The target was a bacterial 3-keto-5-aminohexanoate cleavage enzyme.

Target sequence: MVSTHSVAKAAASPVSDAVIIEVAVNGSTPRSVNRHVPRTPDEIAADMIACAEHGASIGHNHNDEPMFTDTGVHSVEPYIAAWERVLRSHPDLLLYPTLGAGARGIAIEDRWSHIAELARRGLGGMTLVDPGSVNLGLTTTGPVPPDGGRGCYQNTLDDTAYMFAETMKLGAAPSISIFEPGYLRTTLAWHRAGLLPRGAIVKLYFGGALEFGLPPTRTGLEAYLELLEPSGLPWSVALLGGDVVESGLAAMAIERGGHIRVGLEDYAGDGEPTNVELVDRAVELIHKMGCAPSTTTQTRDILGLPGTPLPS

Starting minibinder sequence: MTQEEAEERIEEFVDRKRKKNADDDDDDDDDGSGKLTSEQRKEAYRFAMYLMFIVAEENQNSS

Backbone model:
């Protein structure tokens, strides 16, 4: 007897039954919260490699440097150190860095400069594009108005145009963050205009501990999908400050043919798991739902990217 | 606030929660400190993000 959820999955989504796992290995999560957070290039590379062996096909990391600086410029060298090691053993793994802080008065060319340089060197295959602005200082239980953090993470339409145009010029694939419905509307406008670079993935961010965008509920996901599904663009969910698997959000995404992001950047749940343990939990869920983790080859196909050259 | 000061405040917040949990826990943990609950980890995440956005705002608009 064929499982009804397997049949419903196939009928509800035209995408393959391969589910992309992205692992965001560190972010700004302090080791006081989880002692396993990788910080050095060697630690980051080791976690990326292990996660790829366990089923991740996209990796994301921050450098071990202040996230916010006067200039907004991030170091390129620690990314190179980590990523060259990763790509030596997993040459077809997709990787992307973080964007320098989106401060007013700091030019997008400067705070995106490490992303451009990594792409120019042919490392990782992806860029980060944040096509909008968001107020991130409001927490689920904090005061209203907030005592601080009242600023806006700001990316103008000029910033957005720059990031998409440079990504296209560099021949890289954009990893697109969606903090607010407006980000998605902007992304879809670029898509309709033929200006969205090849290989895009649309990451639907939900706040577990922060008040932005739409809530991490079935209705919140459905609201995004009403806009997104007619485009046919691949998409994923992430739960910032939660557990995307345990919350049920990952299962909702998989039901609809979506993909998932896990990792210690986002994780706020029980215990102090490793990144590999979080990937393993995602793989277990994917299998329970009658799907399989996407291989790097399948991920490139899903995103519409050229295949990885065969090793010589 | 500097990023180093923010990180220190996050550590103090987490340490207070761990000490409270150890005081409430009758069981002997290996290191003698309490572990964070799921809700406390969400609280720590919120506090960390809040402080990092204060740092970002001050670095971007300071002086």
């Amino acid at each position: 007897m064929v499982s009804t959820h397997s049949v419903a999955k196939a009928a509800a989504s035209p995408v393959s039954d391969a589910v992309i796992i992205e692992v965001a290995v560190n972010g700004s999560t302090p080791r006081s919260v989880n002692r396993h957070v990788p910080r050095t290039p060697d630690e980051i590379a080791a976690d990326m490699i292990a996660c790829a062996e366990h089923g991740a096909s996209i990796g994301h990391n921050h450098n071990d440097e202040p996230m916010f600086t006067d200039t907004g410029v991030h170091s390129v060298e620690p990314y190179i150190a980590a990523w060259e090691r990763v790509l030596r053993s997993h040459p077809d793994l997709l990787l992307y860095p973080t964007l320098g802080a989106g401060a007013r008065g700091i030019a997008i060319e400067d705070r995106w400069s490490h992303i451009a340089e990594l792409a120019r060197r042919g490392l990782g295959g992806m860029t980060l594009v944040d096509p909008g602005s968001v107020n991130l200082g409001l927490t689920t239980t904090g005061p209203v108005p907030p005592d601080g953090g009242r600023g806006c993470y700001q990316n103008t339409l000029d910033d957005t145009a720059y990031m998409f145009a440079e990504t296209m010029k560099l021949g890289a694939a954009p990893s697109i963050s969606i903090f607010e419905p407006g980000y998605l509307r902007t992304t879809l406008a670029w898509h309709r205009a033929g200006l969205l670079p090849r290989g895009a993935i649309v990451k639907l961010y939900f706040g577990g501990a922060l008040e932005f965008g739409l809530p991490p509920t079935r209705t919140g996901l459905e609201a995004y999908l009403e806009l997104l599904e007619p485009s046919g663009l691949p998409w994923s969910v992430a739960l910032l400050g939660g557990d995307v698997v345990e919350s049920g959000l990952a299962a909702m995404a998989i039901e609809r043919g979506g993909h998932i992001r896990v990792g210690l950047e986002d994780y706020a749940g029980d215990g102090e798991p490793t990144n590999v343990e979080l990937v393993d939990r995602a793989v277990e869920l994917i299998h329970k739902m009658g799907c399989a983790p996407s291989t790097t080859t399948q991920t490139r196909d899903i995103l519409g990217l050229p295949g990885t050259p065969l090793p010589s | 606030m500097t990023q180093e000061e923010a990180e220190e405040r996050i550590e103090e917040f987490v340490d207070r929660k761990r000490k409270k949990n150890a005081d409430d826990d009758d069981d002997d943990d290996d290191d003698g400190s309490g572990k964070l609950t799921s809700e406390q980890r969400k609280e720590a995440y919120r506090f960390a993000m809040y402080l990092m956005f204060i740092v970002a705002e001050e670095n971007q608009n300071s002086s």

All structures and outcomes described here were computed rather than measured, and real binding may differ.

The first variant combined p.Arg41Pro and p.Phe53Tyr in the binder's second helix. Arg41 had formed a salt bridge with target Glu272 and hydrogen bonds to the backbone of Val33, Gly269 and Gly271, while binder Phe53 lay against target Leu136 and Gly149. So edited, the binder was predicted to bind less readily. It could not be placed reliably, and the starting design remained the parent sequence. Proline may have disrupted the helix, although the tyrosine could also have contributed.

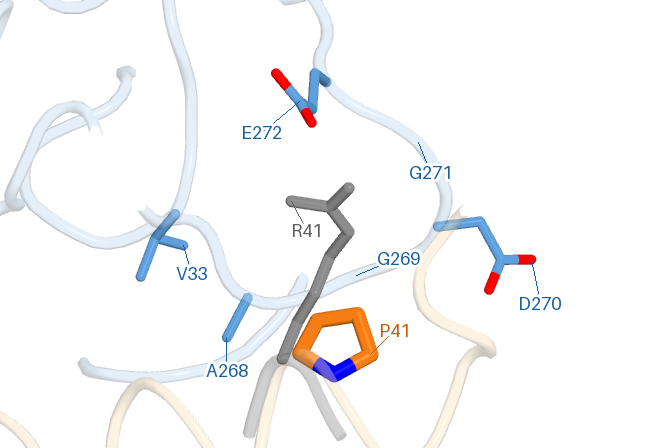
The p.Arg41Pro site near target Val33 and Ala268 to Glu272, with the old side chain gray, the new one orange and target residues blue. Dashes in these pictures mark polar contacts in a single prediction; the text goes by what most predictions agree on, which may be fewer bonds.

Next came p.Phe53Met and p.Asn59Leu. Phe53 had rested on target Leu136 and Gly149, and binder Asn59 had touched target Thr69 and hydrogen-bonded to the Phe68 backbone. The modelled effect on binding was a probable improvement, and both edits entered the parent sequence. Met53 kept the old contacts and added target Phe68 and Gly137, while Leu59 settled against target Phe68, Thr69, Asp70 and Gly102. Nonpolar, adaptable side chains plausibly fitted these loops better, though neither edit was tested alone.

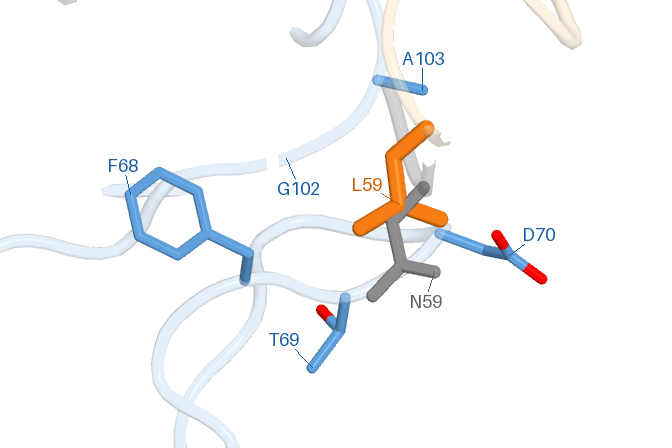
The p.Asn59Leu site among target Phe68, Thr69, Asp70, Gly102 and Ala103.

The edits p.Ala48Leu and p.Ile54Lys replaced an alanine with no stable target contact and an isoleucine that touched target Gly148. The computed verdict was a gain, and both were carried forward. Leu48 reached target Ser28, and Lys54 lay against target Gly149. Elsewhere, binder Gln3 and Tyr50 gained hydrogen bonds to the target backbone, while binder Glu7 lost its salt bridge to target Arg39. Leucine's longer reach may have helped, but its share could not be separated from lysine's.

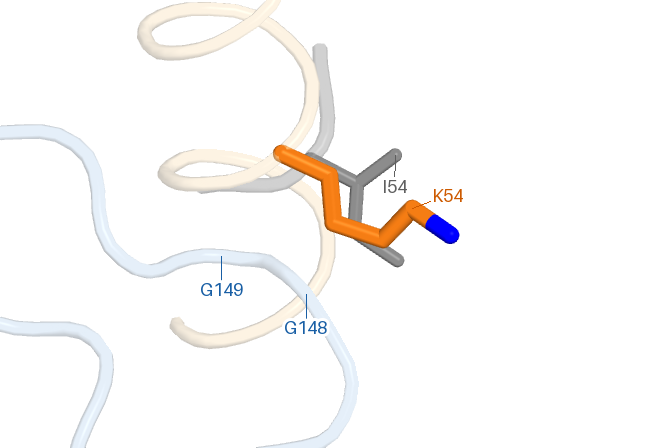
The p.Ile54Lys site beside target Gly148 and Gly149.

Another variant paired p.Val14Arg with p.Leu36Met. Val14, in the first helix, had leaned on target Ser32, and Leu36, in the binder's loop, had grazed target Ser32 and Val33. The binder was now expected to bind far less readily, and the pair was dropped. No dependable bound arrangement emerged. A long, charged arginine may have been hard to accommodate where a compact valine had sat, but either edit could have been responsible.

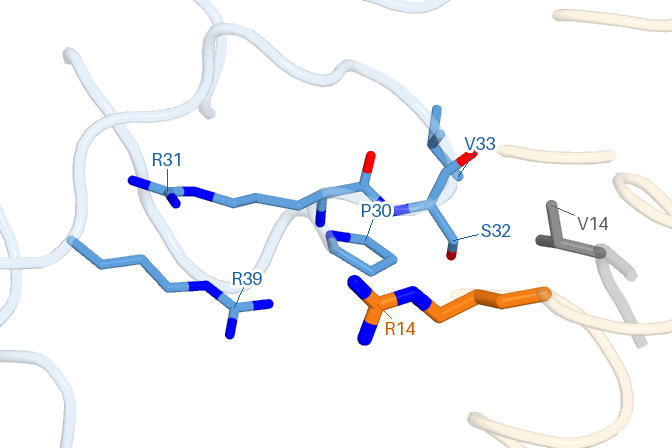
The p.Val14Arg variant laid onto the parent's pose, near target Pro30 to Val33 and Arg39.

With p.Ser38Ala and p.Ser63Gln, two serines changed: the first had touched target Gly269 and Asp270, the second target Arg104. For predicted binding, this was probably a wash, and the parent sequence stood. Ala38 kept both contacts, whereas Gln63 held none steadily. Neither the hydroxyl at position 38 nor the contact at the binder's tip seemed to matter much.

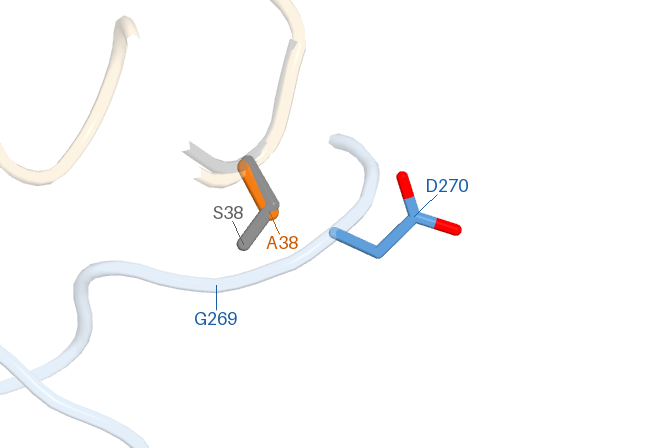
The p.Ser38Ala site beside target Gly269 and Asp270.

The next edits were p.Tyr45Asp and p.Lys54Arg. Tyr45 had nestled against target Leu210, Leu240, Gly241 and Asp266, and binder Lys54 against target Gly149. The predicted verdict was a large loss, and neither was kept. The complex was too uncertain for contacts to be read. A likely cause was exchanging a broad ring for a short, negative side chain beside two leucines and an aspartate, although the arginine's effect was not isolated.

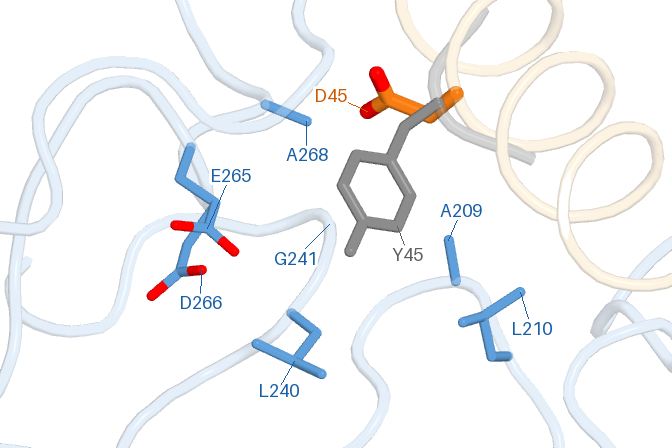
The p.Tyr45Asp variant laid onto the parent's pose, near target Leu210, Leu240, Gly241 and Asp266.

The single edit p.Val55Ile enlarged a residue that had only brushed target Phe68. With it, the binder was predicted to bind more readily, and this variant became the parent sequence. Ile55 still only brushed Phe68, so its own contact did not explain the result. Binder Glu7 regained its salt bridge with target Arg39, and binder Glu11 and Met52 met target Ser32 and Met67 respectively, while some other contacts lapsed. The extra bulk may have shifted how the binder sat.

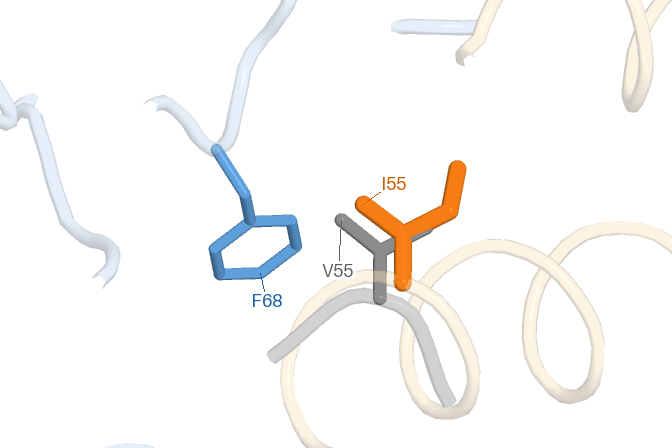
The p.Val55Ile site next to target Phe68.

In the binder's loop, p.Ser33Arg replaced a serine that had no lasting contact with the target. The modelled result was probably no change, and the edit was set aside. Arg33 found no partner either, presumably because it lay too far from the target.

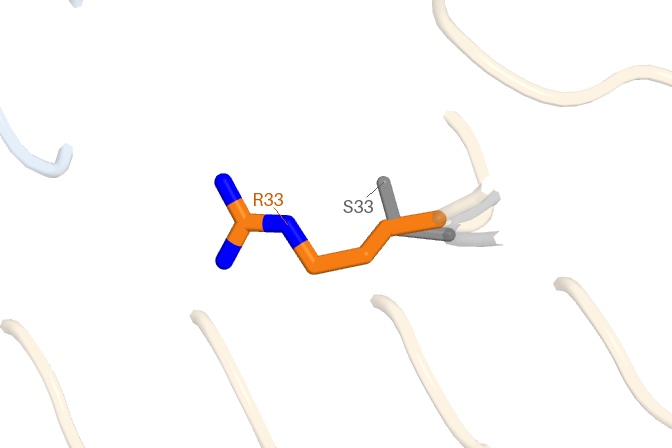
The p.Ser33Arg site, with no target residue close enough to draw.

The edit p.Ser33Arg was then combined with p.Asp30Glu, at another loop position lacking steady target contact. The computed verdict was neutral, leaving the parent sequence unchanged. Neither new side chain engaged the target, which suggested that this stretch contributed little to the interface.

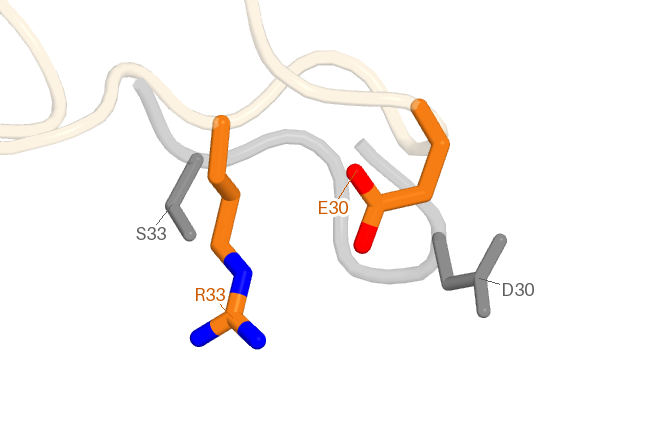
The p.Asp30Glu and p.Ser33Arg sites, with the old binder laid onto the new pose and no target residue near enough to draw.

The following variant carried p.Tyr45Met and p.Gln60Pro. Tyr45 had covered target Ala209, Leu210, Leu240 and Gly241, and binder Gln60 had hydrogen-bonded to the backbone of target Cys152. This binder was expected to bind much less readily and was discarded. Met45 left the leucine patch for target Thr29 and Ala268, while Pro60 lost the hydrogen bond and touched target Asp70. Uncovering the patch, distorting the helix with proline, or both could have accounted for the drop.

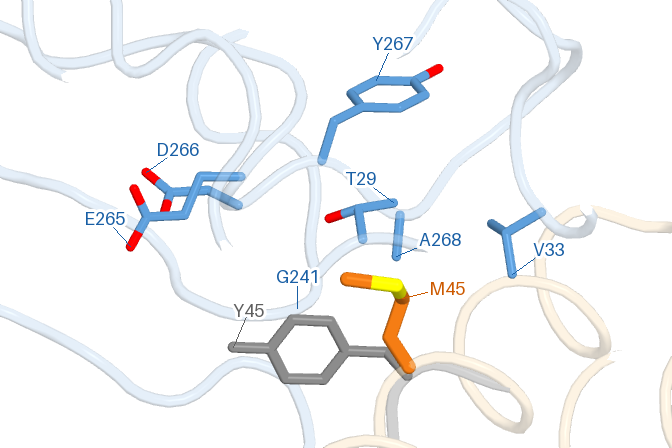
The p.Tyr45Met site with target Thr29, Val33, Gly241 and Glu265 to Ala268.

Then p.Ile55Leu was paired with p.Leu59Phe. Ile55 had skimmed target Phe68, and binder Leu59 had fitted among target Phe68, Thr69, Asp70 and Gly102. The prediction was a probable severe impairment, so the parent sequence stayed. Leu55 pressed more fully on target Phe68, and Phe59 exchanged target Asp70 and Gly102 for Ala103. The rigid ring may have suited this space poorly, or the altered branching at position 55 may have unsettled the fit.

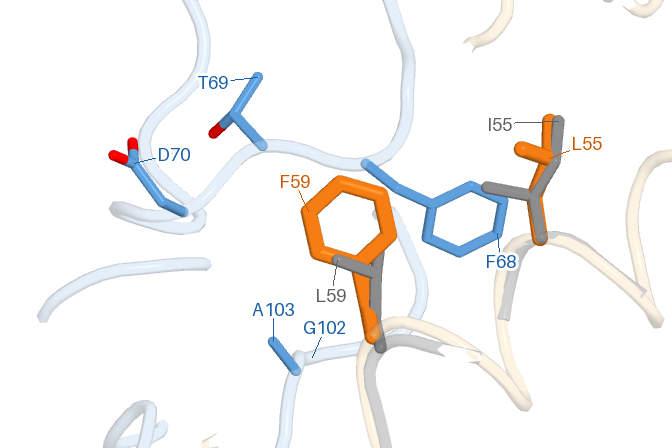
The p.Leu59Phe and p.Ile55Leu sites among target Phe68 to Asp70, Gly102 and Ala103.

The edits p.Arg46Thr and p.Tyr50Arg came together. Arg46 had lain along target Thr139, Thr141 and Ala209, hydrogen-bonding to Thr141, and binder Tyr50 had rested on target Gly148. The modelled verdict was neutral, and neither was adopted. Thr46 touched target Thr139, Ala209 and Leu210, while Arg50 only skirted target Asp147 to Gly149. New packing may have offset the lost hydrogen bond and ring contact.

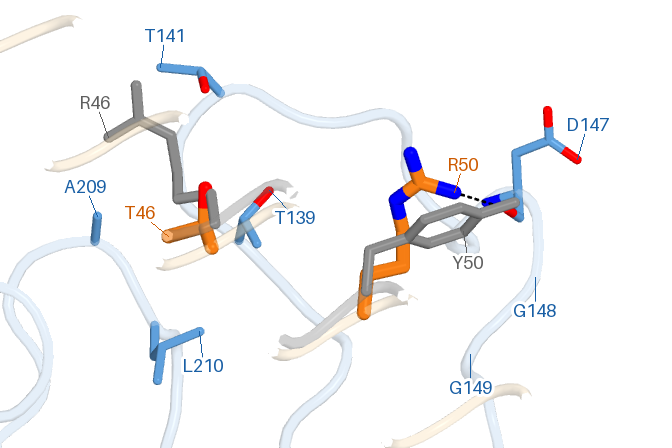
The p.Arg46Thr and p.Tyr50Arg sites with target Thr139, Thr141, Asp147 to Gly149, Ala209 and Leu210.

Tried alone, p.Ser38Ala removed the hydroxyl from a serine that now touched target Gly269. The binder was predicted to bind about as before, and serine was retained. Ala38 met target Gly269 and Asp270, suggesting that either small side chain could sit against this loop.

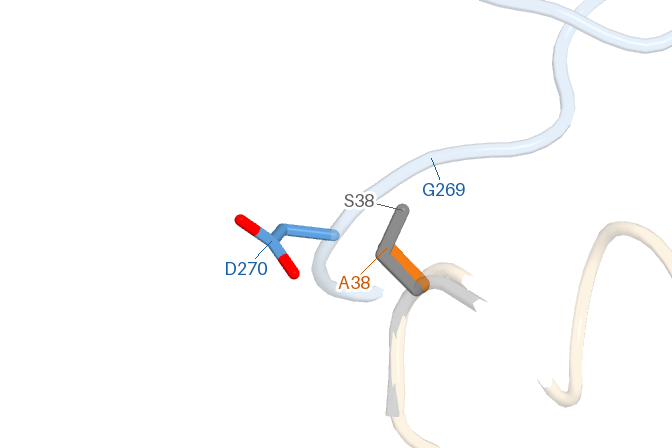
The p.Ser38Ala site with target Gly269 and Asp270.

The edit p.Lys42Arg changed a lysine lying against target Ala268. Its computed effect was a probable wash, and it was not carried forward. Arg42 made the same contact, and binder Ser38 gained hydrogen bonds to target Asp270 without evident benefit. The two long, positive side chains appeared interchangeable here.

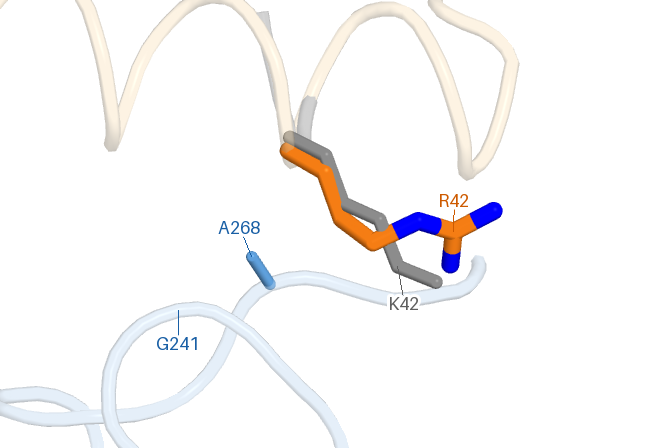
The p.Lys42Arg site near target Gly241 and Ala268.

Another variant joined p.Tyr45Phe to p.Ser63Gln. Tyr45 had sat on target Ala209, Leu210, Leu240 and Gly241, while binder Ser63 had touched target Arg104 and hydrogen-bonded to its backbone. The predicted verdict was neutral, and the parent sequence held. Phe45 covered target Leu210, Leu240, Gly241 and Asp266, and Gln63 touched target Arg104 without the hydrogen bond. Set beside the aspartate and methionine variants, this suggested that the ring at position 45 mattered more than its hydroxyl.

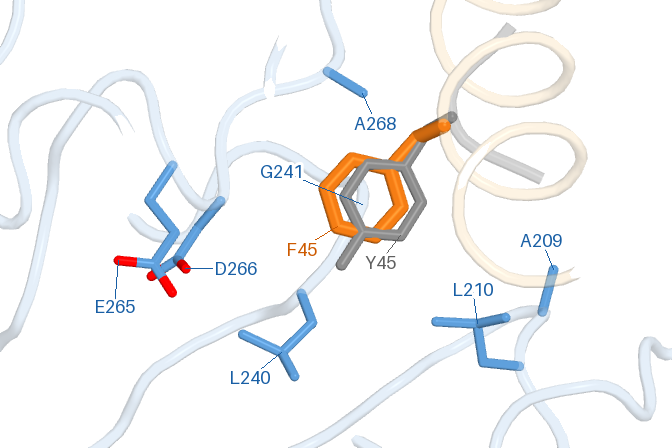
The p.Tyr45Phe site against target Ala209, Leu210, Leu240, Gly241 and Asp266.

The edit p.Ile55Gln put a polar amide where isoleucine had lightly touched target Phe68. The binder was then expected to bind less readily, so isoleucine stayed. Gln55 had no stable target contact, binder Gln3 lost its hydrogen bond to the target Met67 backbone, and binder Glu7 came near the like-charged target Asp64. Position 55 again seemed to act indirectly, through the seating of the whole binder.

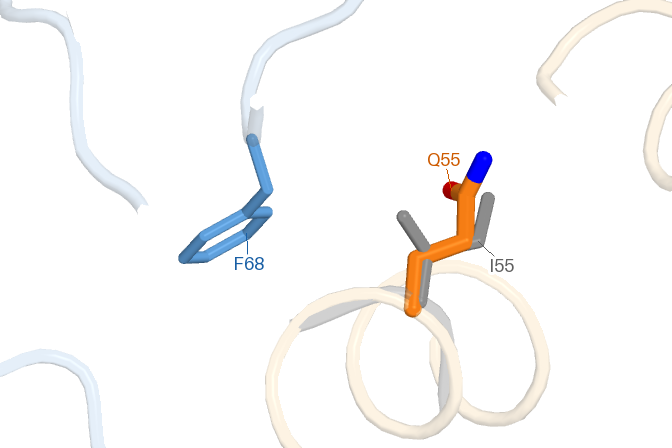
The p.Ile55Gln site next to target Phe68.

The pair p.Arg41Ser and p.Gln60Ala shortened two polar side chains. Arg41 had made a salt bridge with target Glu272 and hydrogen bonds to the Val33 and Gly271 backbone, and binder Gln60 had bonded to the target Cys152 backbone. Modelled binding was probably little changed, and neither edit was kept. Ser41 hydrogen-bonded to the target Gly269 backbone, and Ala60 used its own backbone to bond to target Arg104. These substitutes may have compensated, suggesting that the earlier proline variants suffered from more than losing arginine or glutamine.

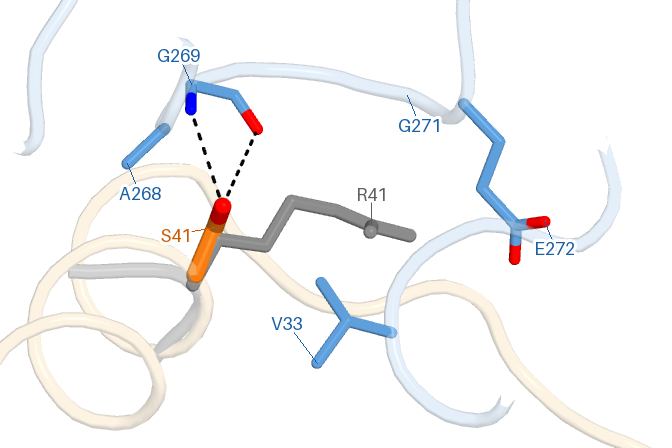
The p.Arg41Ser site with target Val33, Ala268, Gly269, Gly271 and Glu272.

The best design overall carried p.Ala48Leu, p.Phe53Met, p.Ile54Lys, p.Val55Ile and p.Asn59Leu. It was predicted to bind far better than the starting design, with a confidently modelled interface.

Final sequence: MTQEEAEERIEEFVDRKRKKNADDDDDDDDDGSGKLTSEQRKEAYRFLMYLMMKIAEELQNSS

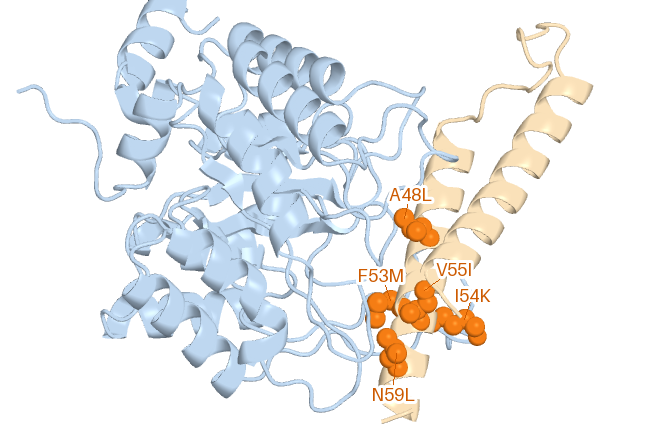
The final complex, with the target pale blue, the binder pale orange and side chains that differ from the start as orange spheres.

Against this loop-rich site, the predictions favored an interface carried mainly by the binder's second helix. They favored an aromatic ring at position 45, over target Leu210 and Leu240, and nonpolar side chains further along: Met53 against target Leu136 and nearby glycines, Leu59 between target Phe68 and Gly102, and Leu48 by target Pro30, although each of these three arrived with a companion edit. Isoleucine was preferred at position 55 despite its slight contact. Binder Met49, Met52 and Ala56 completed the nonpolar face, Glu57 bonded to the target backbone, and binder Glu7 and Arg18 paired with target Arg39 and Glu272, but none of these was varied.

The predictions tolerated the non-proline replacements at binder positions 30, 33, 38, 41, 42, 46, 50, 60 and 63 without rewarding them. They disfavored glutamine at 55 and, on the less certain evidence of paired edits, proline in the second helix, loss of the ring at 45, arginine at 14 with methionine at 36, and phenylalanine at 59 with leucine at 55.